Q: The target is a DUF6922 domain-containing protein from Bacteroidota: MELSAFIFWDTDYTKIDWQKKARYVLERVVMFGTANDWRTSLKYYGKEKILSELQQSKILDAKCVSFLSCIFNVPKEDFRCYTNNQSENIHWNF

The starting antibody Fv, with each chain numbered sequentially, is: VH: QITLKESGPTLVKPTQTLTLTCTVSGFDFTEYAYNWIRQPPGKALEWLGVIYHAGAKDYNAAFMSRLTITKDNSKNQVVLTMNNMDPVDTATYYCARMTRLRGALVIDYWGQGTLVTVSS VL: DIQMTQSPSSLSASVGDRVTITCKASQDILSRLAWYQQKPGKAPKLLIYDASSRFTGVPDRFSGSGYGTDFTFTISSLQPEDIATYFCQQLYGPPLTFGQGTKLEIK

Computed backbone of the complex, before any changes:
Amino acid sequence: MELSAFIFWDTDYTKIDWQKKARYVLERVVMFGTANDWRTSLKYYGKEKILSELQQSKILDAKCVSFLSCIFNVPKEDFRCYTNNQSENIHWNF
Amino acid sequence: QITLKESGPTLVKPTQTLTLTCTVSGFDFTEYAYNWIRQPPGKALEWLGVIYHAGAKDYNAAFMSRLTITKDNSKNQVVLTMNNMDPVDTATYYCARMTRLRGALVIDYWGQGTLVTVSS
Amino acid sequence: DIQMTQSPSSLSASVGDRVTITCKASQDILSRLAWYQQKPGKAPKLLIYDASSRFTGVPDRFSGSGYGTDFTFTISSLQPEDIATYFCQQLYGPPLTFGQGTKLEIK
């Protein structure tokens, strides 16, 4: 699997376990990646795994939730980040 | 107070290797990525490459075969090495720090630059 | 590689004028675009990041807009100290390419 190293700026890219760290990888791809990174992730994980992992994410911003809701045709309420944002102040980035 | 300063030779002969050092102060060196960018006289800026926080790198493919970027956390230094210099490589060379600000990549502070002339 | 094309390449305006510079990306870069000011003999200074956000200490007269491929940088009321060359840069992905610059002069 080849993803952009620049979205993993703070960790050793060569040691990323794409299977064990799938949620982390997918969070970085959807937040910071290119269209090619997204397509590569789609091929590697499949849309079912991507959706299930990102629905459980605690760190996605509203733009990412809207994007995922749109392309997978699921309600925003299915995302943990959307539900948390409605009931709490969530700081999606520094 | 935030400073980046490029140092190294100002004159290099064709075929020689250029080594430039960027020394930083006024911030935590390890919290940022560092870019090398050059500007030939009267021309556009050219991005050369970046070294990230954990040491991963990206290079511009046009320079990739002769370009190396390294860093030394203990000295707060980023080093550019460029082999086989040619007169077309005459430019002002900048180092610049990069971070994320509200999720967006930014190159927020640049060194003053150092002019490198490649000539016999 | 993503090419960034600026227009115009040079421009002359009077103090108080509204100045507009455009930057076009060869592909969709979302909002991942910065604008810089570079005075002669000096390093570039960041003005605008993420297409429209002003960097710390940047005067309100500087603004940016755009999304996708077409981006605009505006100086709402030109001041004498704004004589410079202005560059856009994409930060969508490496190589992090620059526009060719726009040289701004005061009439």

A: Every structure here, and the effect of every mutation, is predicted by computation rather than measured.

Q: The first step is heavy R100M, in CDR-H3, where the arginine rests against target W9 and F32. Where does this variant stand relative to the start?

A: About level in predicted binding, so arginine stays. Methionine meets the same residues. Nearby, heavy A54 shifts from target T11 to D12, heavy M98 picks up target F6, and heavy L105 picks up target W9. A positive charge seems unnecessary at heavy position 100.

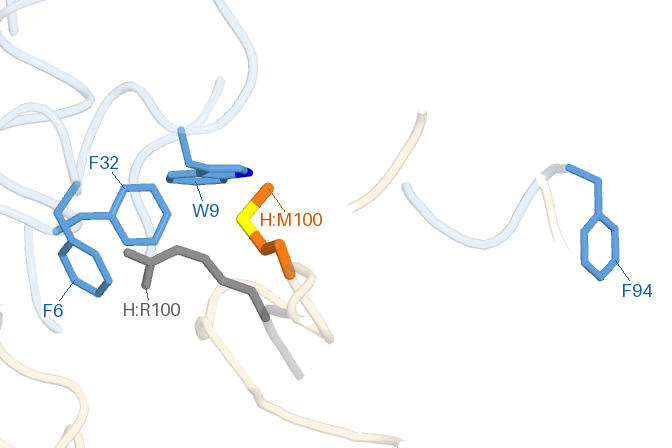
Heavy R100M with target F6, W9, F32 and F94, showing the old side chain in gray, the new one in orange and target residues in blue. Only one of the repeated predictions is pictured each time, with dashes for its possible hydrogen bonds; a bond that most other predictions lack is treated as absent in the text.

Q: Heavy H53, in CDR-H2, lies against target W9 and D10 and forms a backbone-to-backbone hydrogen bond with that tryptophan. How does H53V alter recognition?

A: Predicted recognition improves, making this the best design so far. Valine keeps the hydrogen bond and the packing, and heavy A54, M98 and L105 adjust as they do with R100M. Those adjustments bring no gain there, so the benefit may come from valine itself, whose compact, branched shape could steady the bonded backbone.

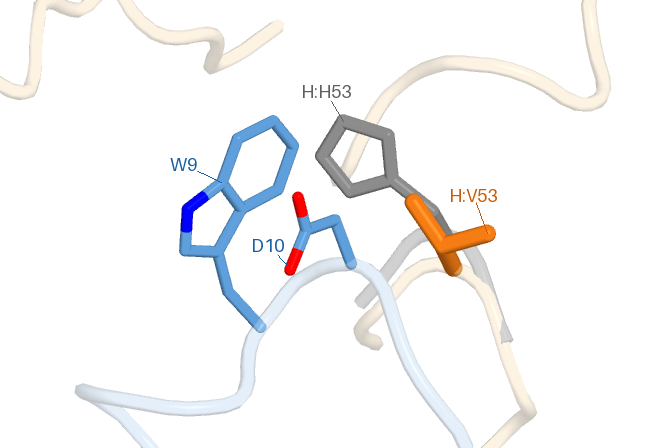
Heavy H53V with target W9 and D10.

Q: Heavy A33, in CDR-H1, only grazes target W9. Is A33W something I'd regret ordering?

A: Probably; predicted binding gets far worse, and alanine stays. The variant cannot be placed reliably on the target, so its contacts are unknown. A tryptophan plausibly crowds the space that target W9 needs.

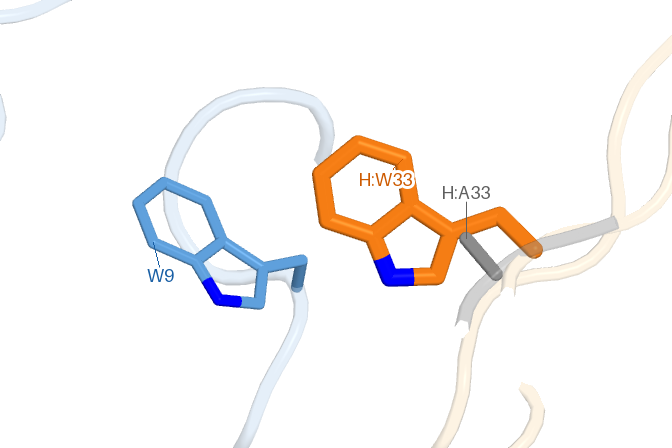
Heavy A33W with target W9.

Q: Heavy M98, in CDR-H3, now leans on target F6. What does M98L do to affinity?

A: It raises predicted affinity and is carried forward with heavy H53V. Leucine sits against target W9 instead of F6. Both side chains are hydrophobic, so the likely difference is shape: a branched, less flexible leucine may fit the tryptophan ring more snugly.

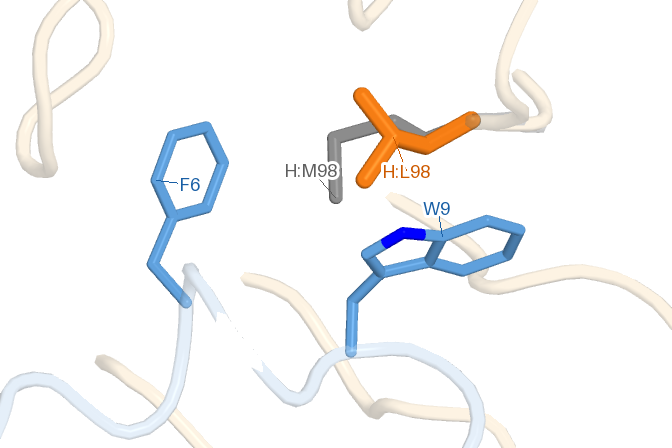
Heavy M98L with target F6 and W9.

Q: Heavy V53 touches target W9 and D10 and has the backbone hydrogen bond to W9. Would the antibody bind better or worse after V53R?

A: Far worse, by prediction, so valine remains. Arginine keeps the backbone bond and the contact with target D10, but gives up the packing against W9 and forms no salt bridge with the aspartate. Covering the tryptophan, as histidine and valine both do, appears to matter more than offering an opposite charge.

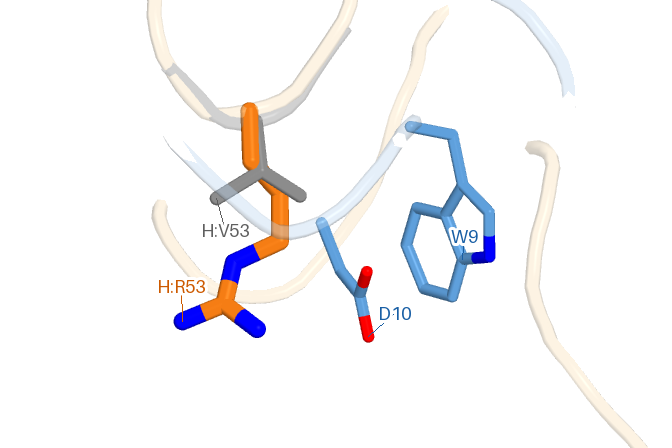
Heavy V53R with target W9 and D10.

Q: Heavy L105, in CDR-H3, nestles among target F6, W9 and F32. Where does L105T stand relative to the best design so far?

A: Roughly level in the predictions, and leucine is kept. Threonine still touches target F6 and W9 and adds a hydrogen bond to W9, but loses F32. Heavy A33 and R100 gain contact with target W9, and that arginine leaves target M31 and forms a salt bridge with target D10. Meanwhile, the salt bridge from light D50 to target K63 disappears. The gains and losses may simply cancel.

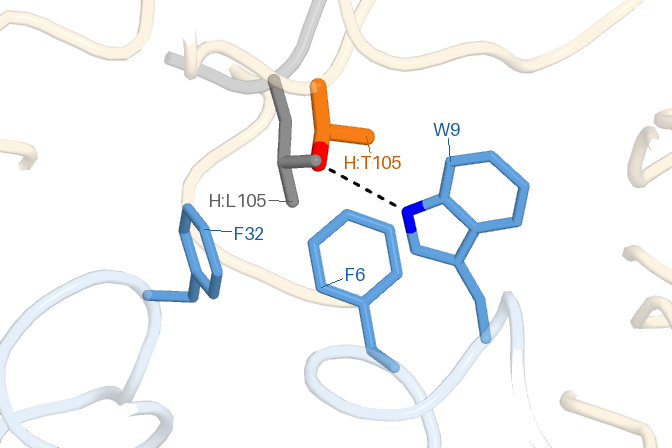
Heavy L105T with target F6, W9 and F32.

Q: Light R32, in CDR-L1, hydrogen-bonds to the backbone of target M31, F32 and G33 and lies along the phenylalanine. How does R32V alter recognition?

A: Modelled recognition worsens sharply, with no trustworthy arrangement of the complex, so arginine stays. This stretch of the target is the end of a helix, where exposed carbonyls typically welcome a positive hydrogen-bond donor. Valine is short and its side chain cannot donate, which probably explains the loss.

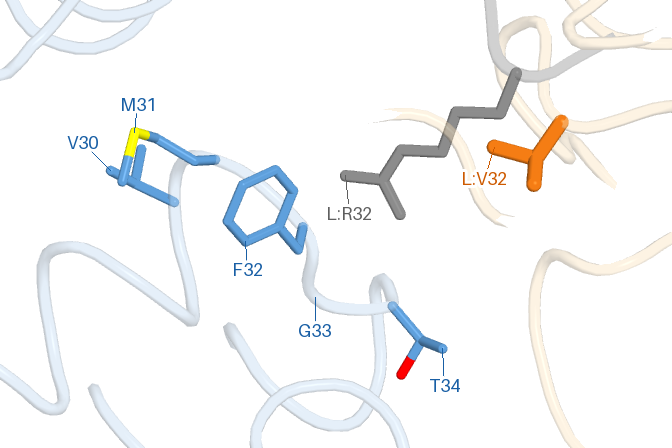
Light R32V with target V30, M31, F32, G33 and T34.

Q: In the best design so far, heavy R100 contacts target M31 and F32. What does R100F do to affinity?

A: It reduces the expected affinity and is set aside. Phenylalanine reaches target W9, R28 and F32, so a shortage of contacts does not explain the result. A rigid ring may be harder to accommodate here than a flexible chain such as arginine or methionine.

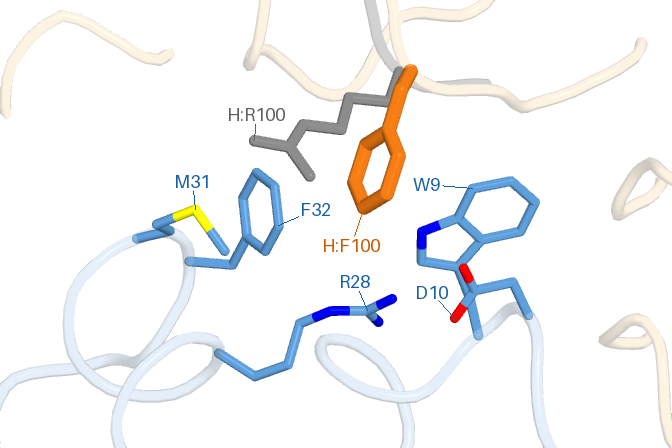
Heavy R100F with target W9, D10, R28, M31 and F32.

Q: Heavy D58, in CDR-H2, just brushes target A5 and F6. Would the antibody bind better or worse after D58Y?

A: Much worse, the prediction says, and aspartate is retained. No dependable binding geometry emerges. One possibility is that tyrosine's bulk intrudes where the target helix carrying A5 and F6 has to sit.

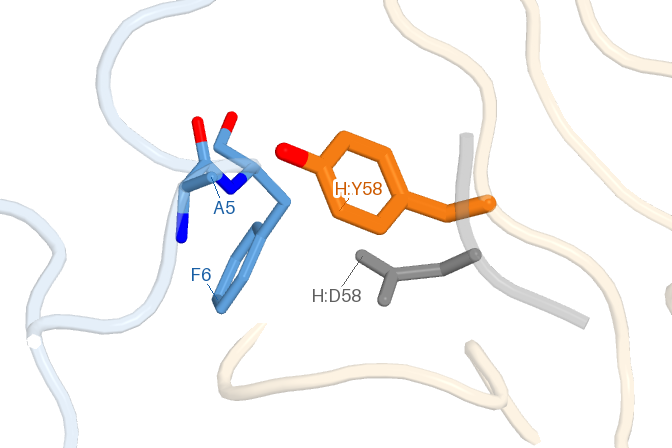
Heavy D58Y with target A5 and F6.

Q: Heavy T99, in CDR-H3, has only a glancing contact with target W9. Is T99G something I'd regret ordering?

A: Not really; computed binding is about the same, though threonine stays. Glycine is just as marginal to target W9, and heavy R100 slips off target M31. The threonine side chain seems to contribute little to the interface.

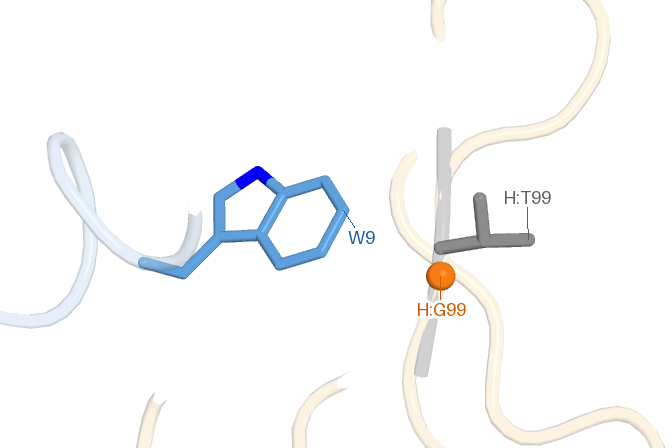
Heavy T99G with target W9.

Q: Light Y92, in CDR-L3, rests on target T34 and hydrogen-bonds to the backbone of target A35. Where does Y92R stand against the best design so far?

A: Behind it in predicted binding, so tyrosine is kept. Arginine still covers target T34 but bonds to the backbone of G33 in place of A35, and heavy R100 loses touch with target M31. The relocated bond apparently cannot replace a ring that both packs and holds a hydroxyl in position.

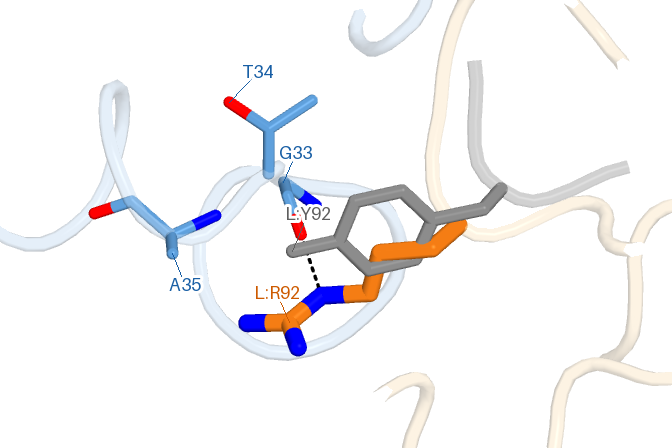
Light Y92R with target G33, T34 and A35.

Q: Light R32W replaces the arginine that lies on target F32 and bonds to the backbone from M31 to G33. How does that alter recognition?

A: Predicted recognition is far poorer, and the mutation is dropped. The complex is too uncertain to read contacts from. Since both small valine and large tryptophan fare badly, the position probably depends on arginine's charge and spread of hydrogen-bond donors, which hydrophobic bulk cannot supply.

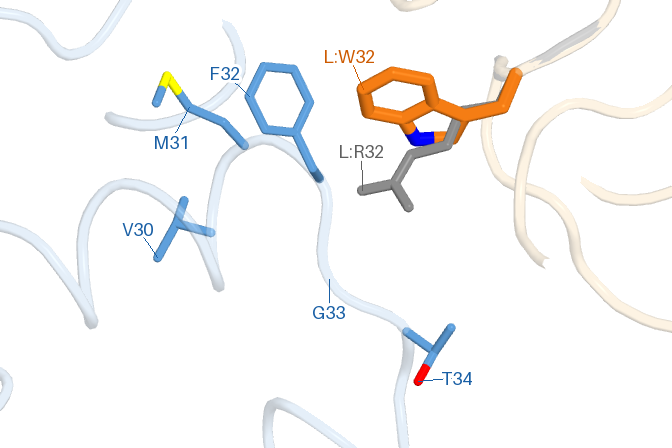
Light R32W, laid onto the earlier design's pose, with target V30, M31, F32, G33 and T34.

Q: Light L91, in CDR-L3, hardly reaches target F6. What does L91W do to affinity?

A: It greatly reduces predicted affinity, so leucine remains. Tryptophan only skims target F6 and F32, and those contacts do not account for the drop. The larger ring might disturb the neighboring antibody loops while adding no useful packing.

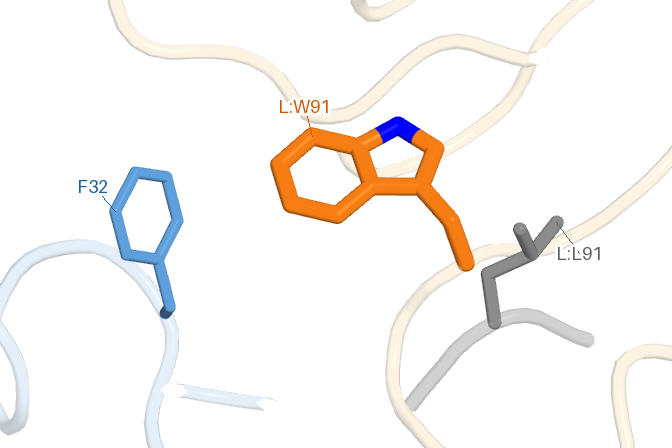
Light L91W with target F32.

Q: Light Y92Q swaps out the tyrosine that covers target T34 and bonds to the A35 backbone. Would the antibody bind better or worse?

A: Far worse, as modelled, and tyrosine stays. The antibody finds no convincing placement on the target. Glutamine can form hydrogen bonds, but it presumably lacks the reach and flat surface to serve both target residues.

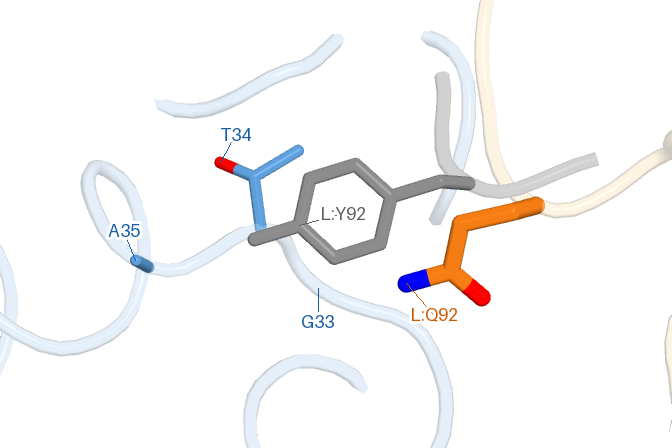
Light Y92Q with target G33, T34 and A35.

Q: Heavy R100E reverses the charge of the arginine lying against target M31 and F32. Would I regret ordering it?

A: No, it improves predicted binding and joins heavy H53V/M98L in the best design so far. Glutamate touches target F32, loses M31 and shows no salt bridge, so the contacts alone do not explain the gain. Neutral methionine is level in the starting design and phenylalanine is worse, which suggests that the negative charge itself helps. Target R28, close enough for that phenylalanine to touch, could attract it from a distance.

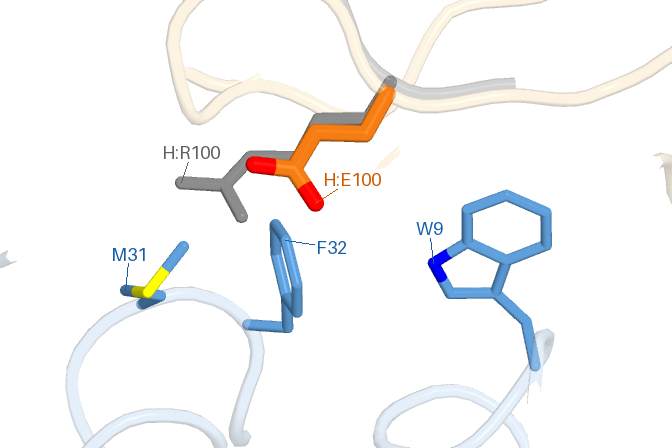
Heavy R100E with target W9, M31 and F32.

Q: Heavy A54, in CDR-H2, sits against target D12. Where does A54S stand relative to the best design so far?

A: About even in the predictions, and alanine is retained. Serine makes the same contact with target D12. Its hydroxyl gains no hydrogen bond to the target, so either small side chain seems adequate beside this loop.

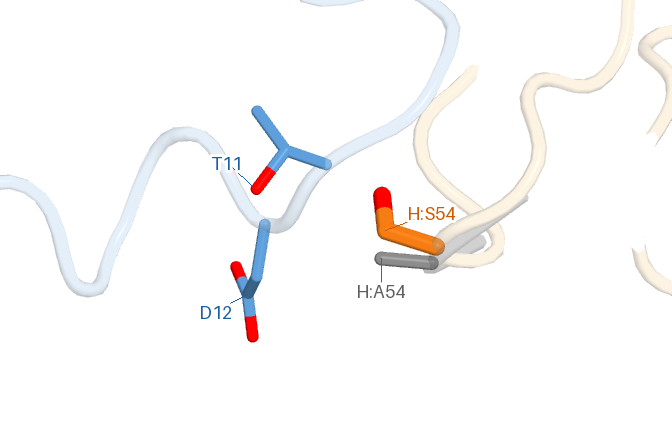
Heavy A54S with target T11 and D12.

Q: Light Y92 still lies on target T34 and bonds to the A35 backbone. How does Y92H alter recognition?

A: Recognition is predicted to worsen, so tyrosine stays. Histidine preserves the packing against target T34 but loses the bond to A35, probably because it is too short. Together with arginine and glutamine, this suggests that the position needs both the ring and the reach of its hydroxyl.

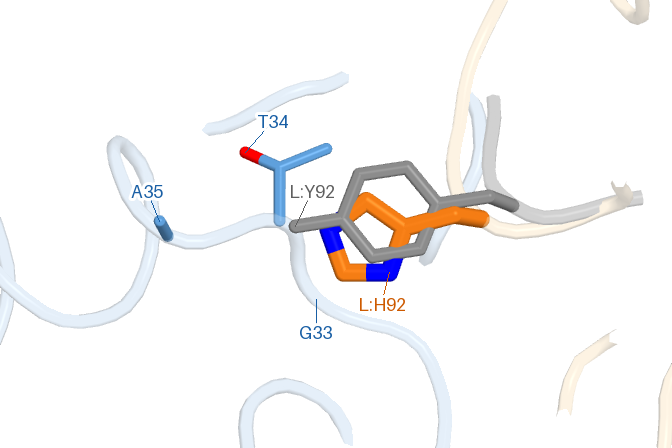
Light Y92H with target G33, T34 and A35.

Q: Which design ranks highest overall?

A: Heavy H53V/M98L/R100E, with the light chain unchanged. Its predicted binding is far better than the start's, and its interface is modelled with confidence. The sequence is: VH: QITLKESGPTLVKPTQTLTLTCTVSGFDFTEYAYNWIRQPPGKALEWLGVIYVAGAKDYNAAFMSRLTITKDNSKNQVVLTMNNMDPVDTATYYCARLTELRGALVIDYWGQGTLVTVSS VL: DIQMTQSPSSLSASVGDRVTITCKASQDILSRLAWYQQKPGKAPKLLIYDASSRFTGVPDRFSGSGYGTDFTFTISSLQPEDIATYFCQQLYGPPLTFGQGTKLEIK

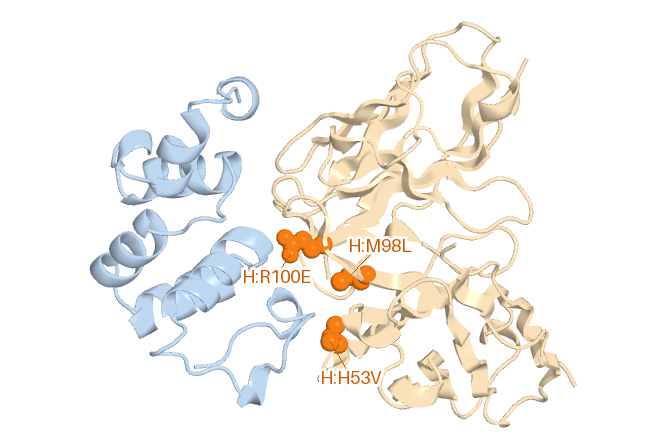
The whole final complex, with the target in pale blue, the antibody in pale orange and the side chains of heavy H53V/M98L/R100E as orange spheres.

Q: What does this target want from a binder?

A: The predictions favor a close hydrophobic fit around target F6, W9 and F32. Heavy Y52 and L105 meet both target F6 and W9, with light P94 and L96 adding to the F6 contact. Against target W9, compact branched side chains do best: valine at heavy 53, with its backbone hydrogen bond, and leucine at heavy 98. Beside target F32, glutamate is the preferred residue of those tried at heavy 100.

They also favor hydrogen bonds to the target backbone from M31 to A35, supplied by arginine at light 32 and tyrosine at light 92. Light D50 adds a salt bridge to target K63. There is some latitude for serine at heavy 54, glycine at heavy 99 or threonine at heavy 105.

They argue against replacing light R32 or Y92, against arginine at heavy 53, and against large aromatic rings at heavy 33, 58 and 100 or light 91. A residue that scarcely meets this target does not necessarily have room to grow.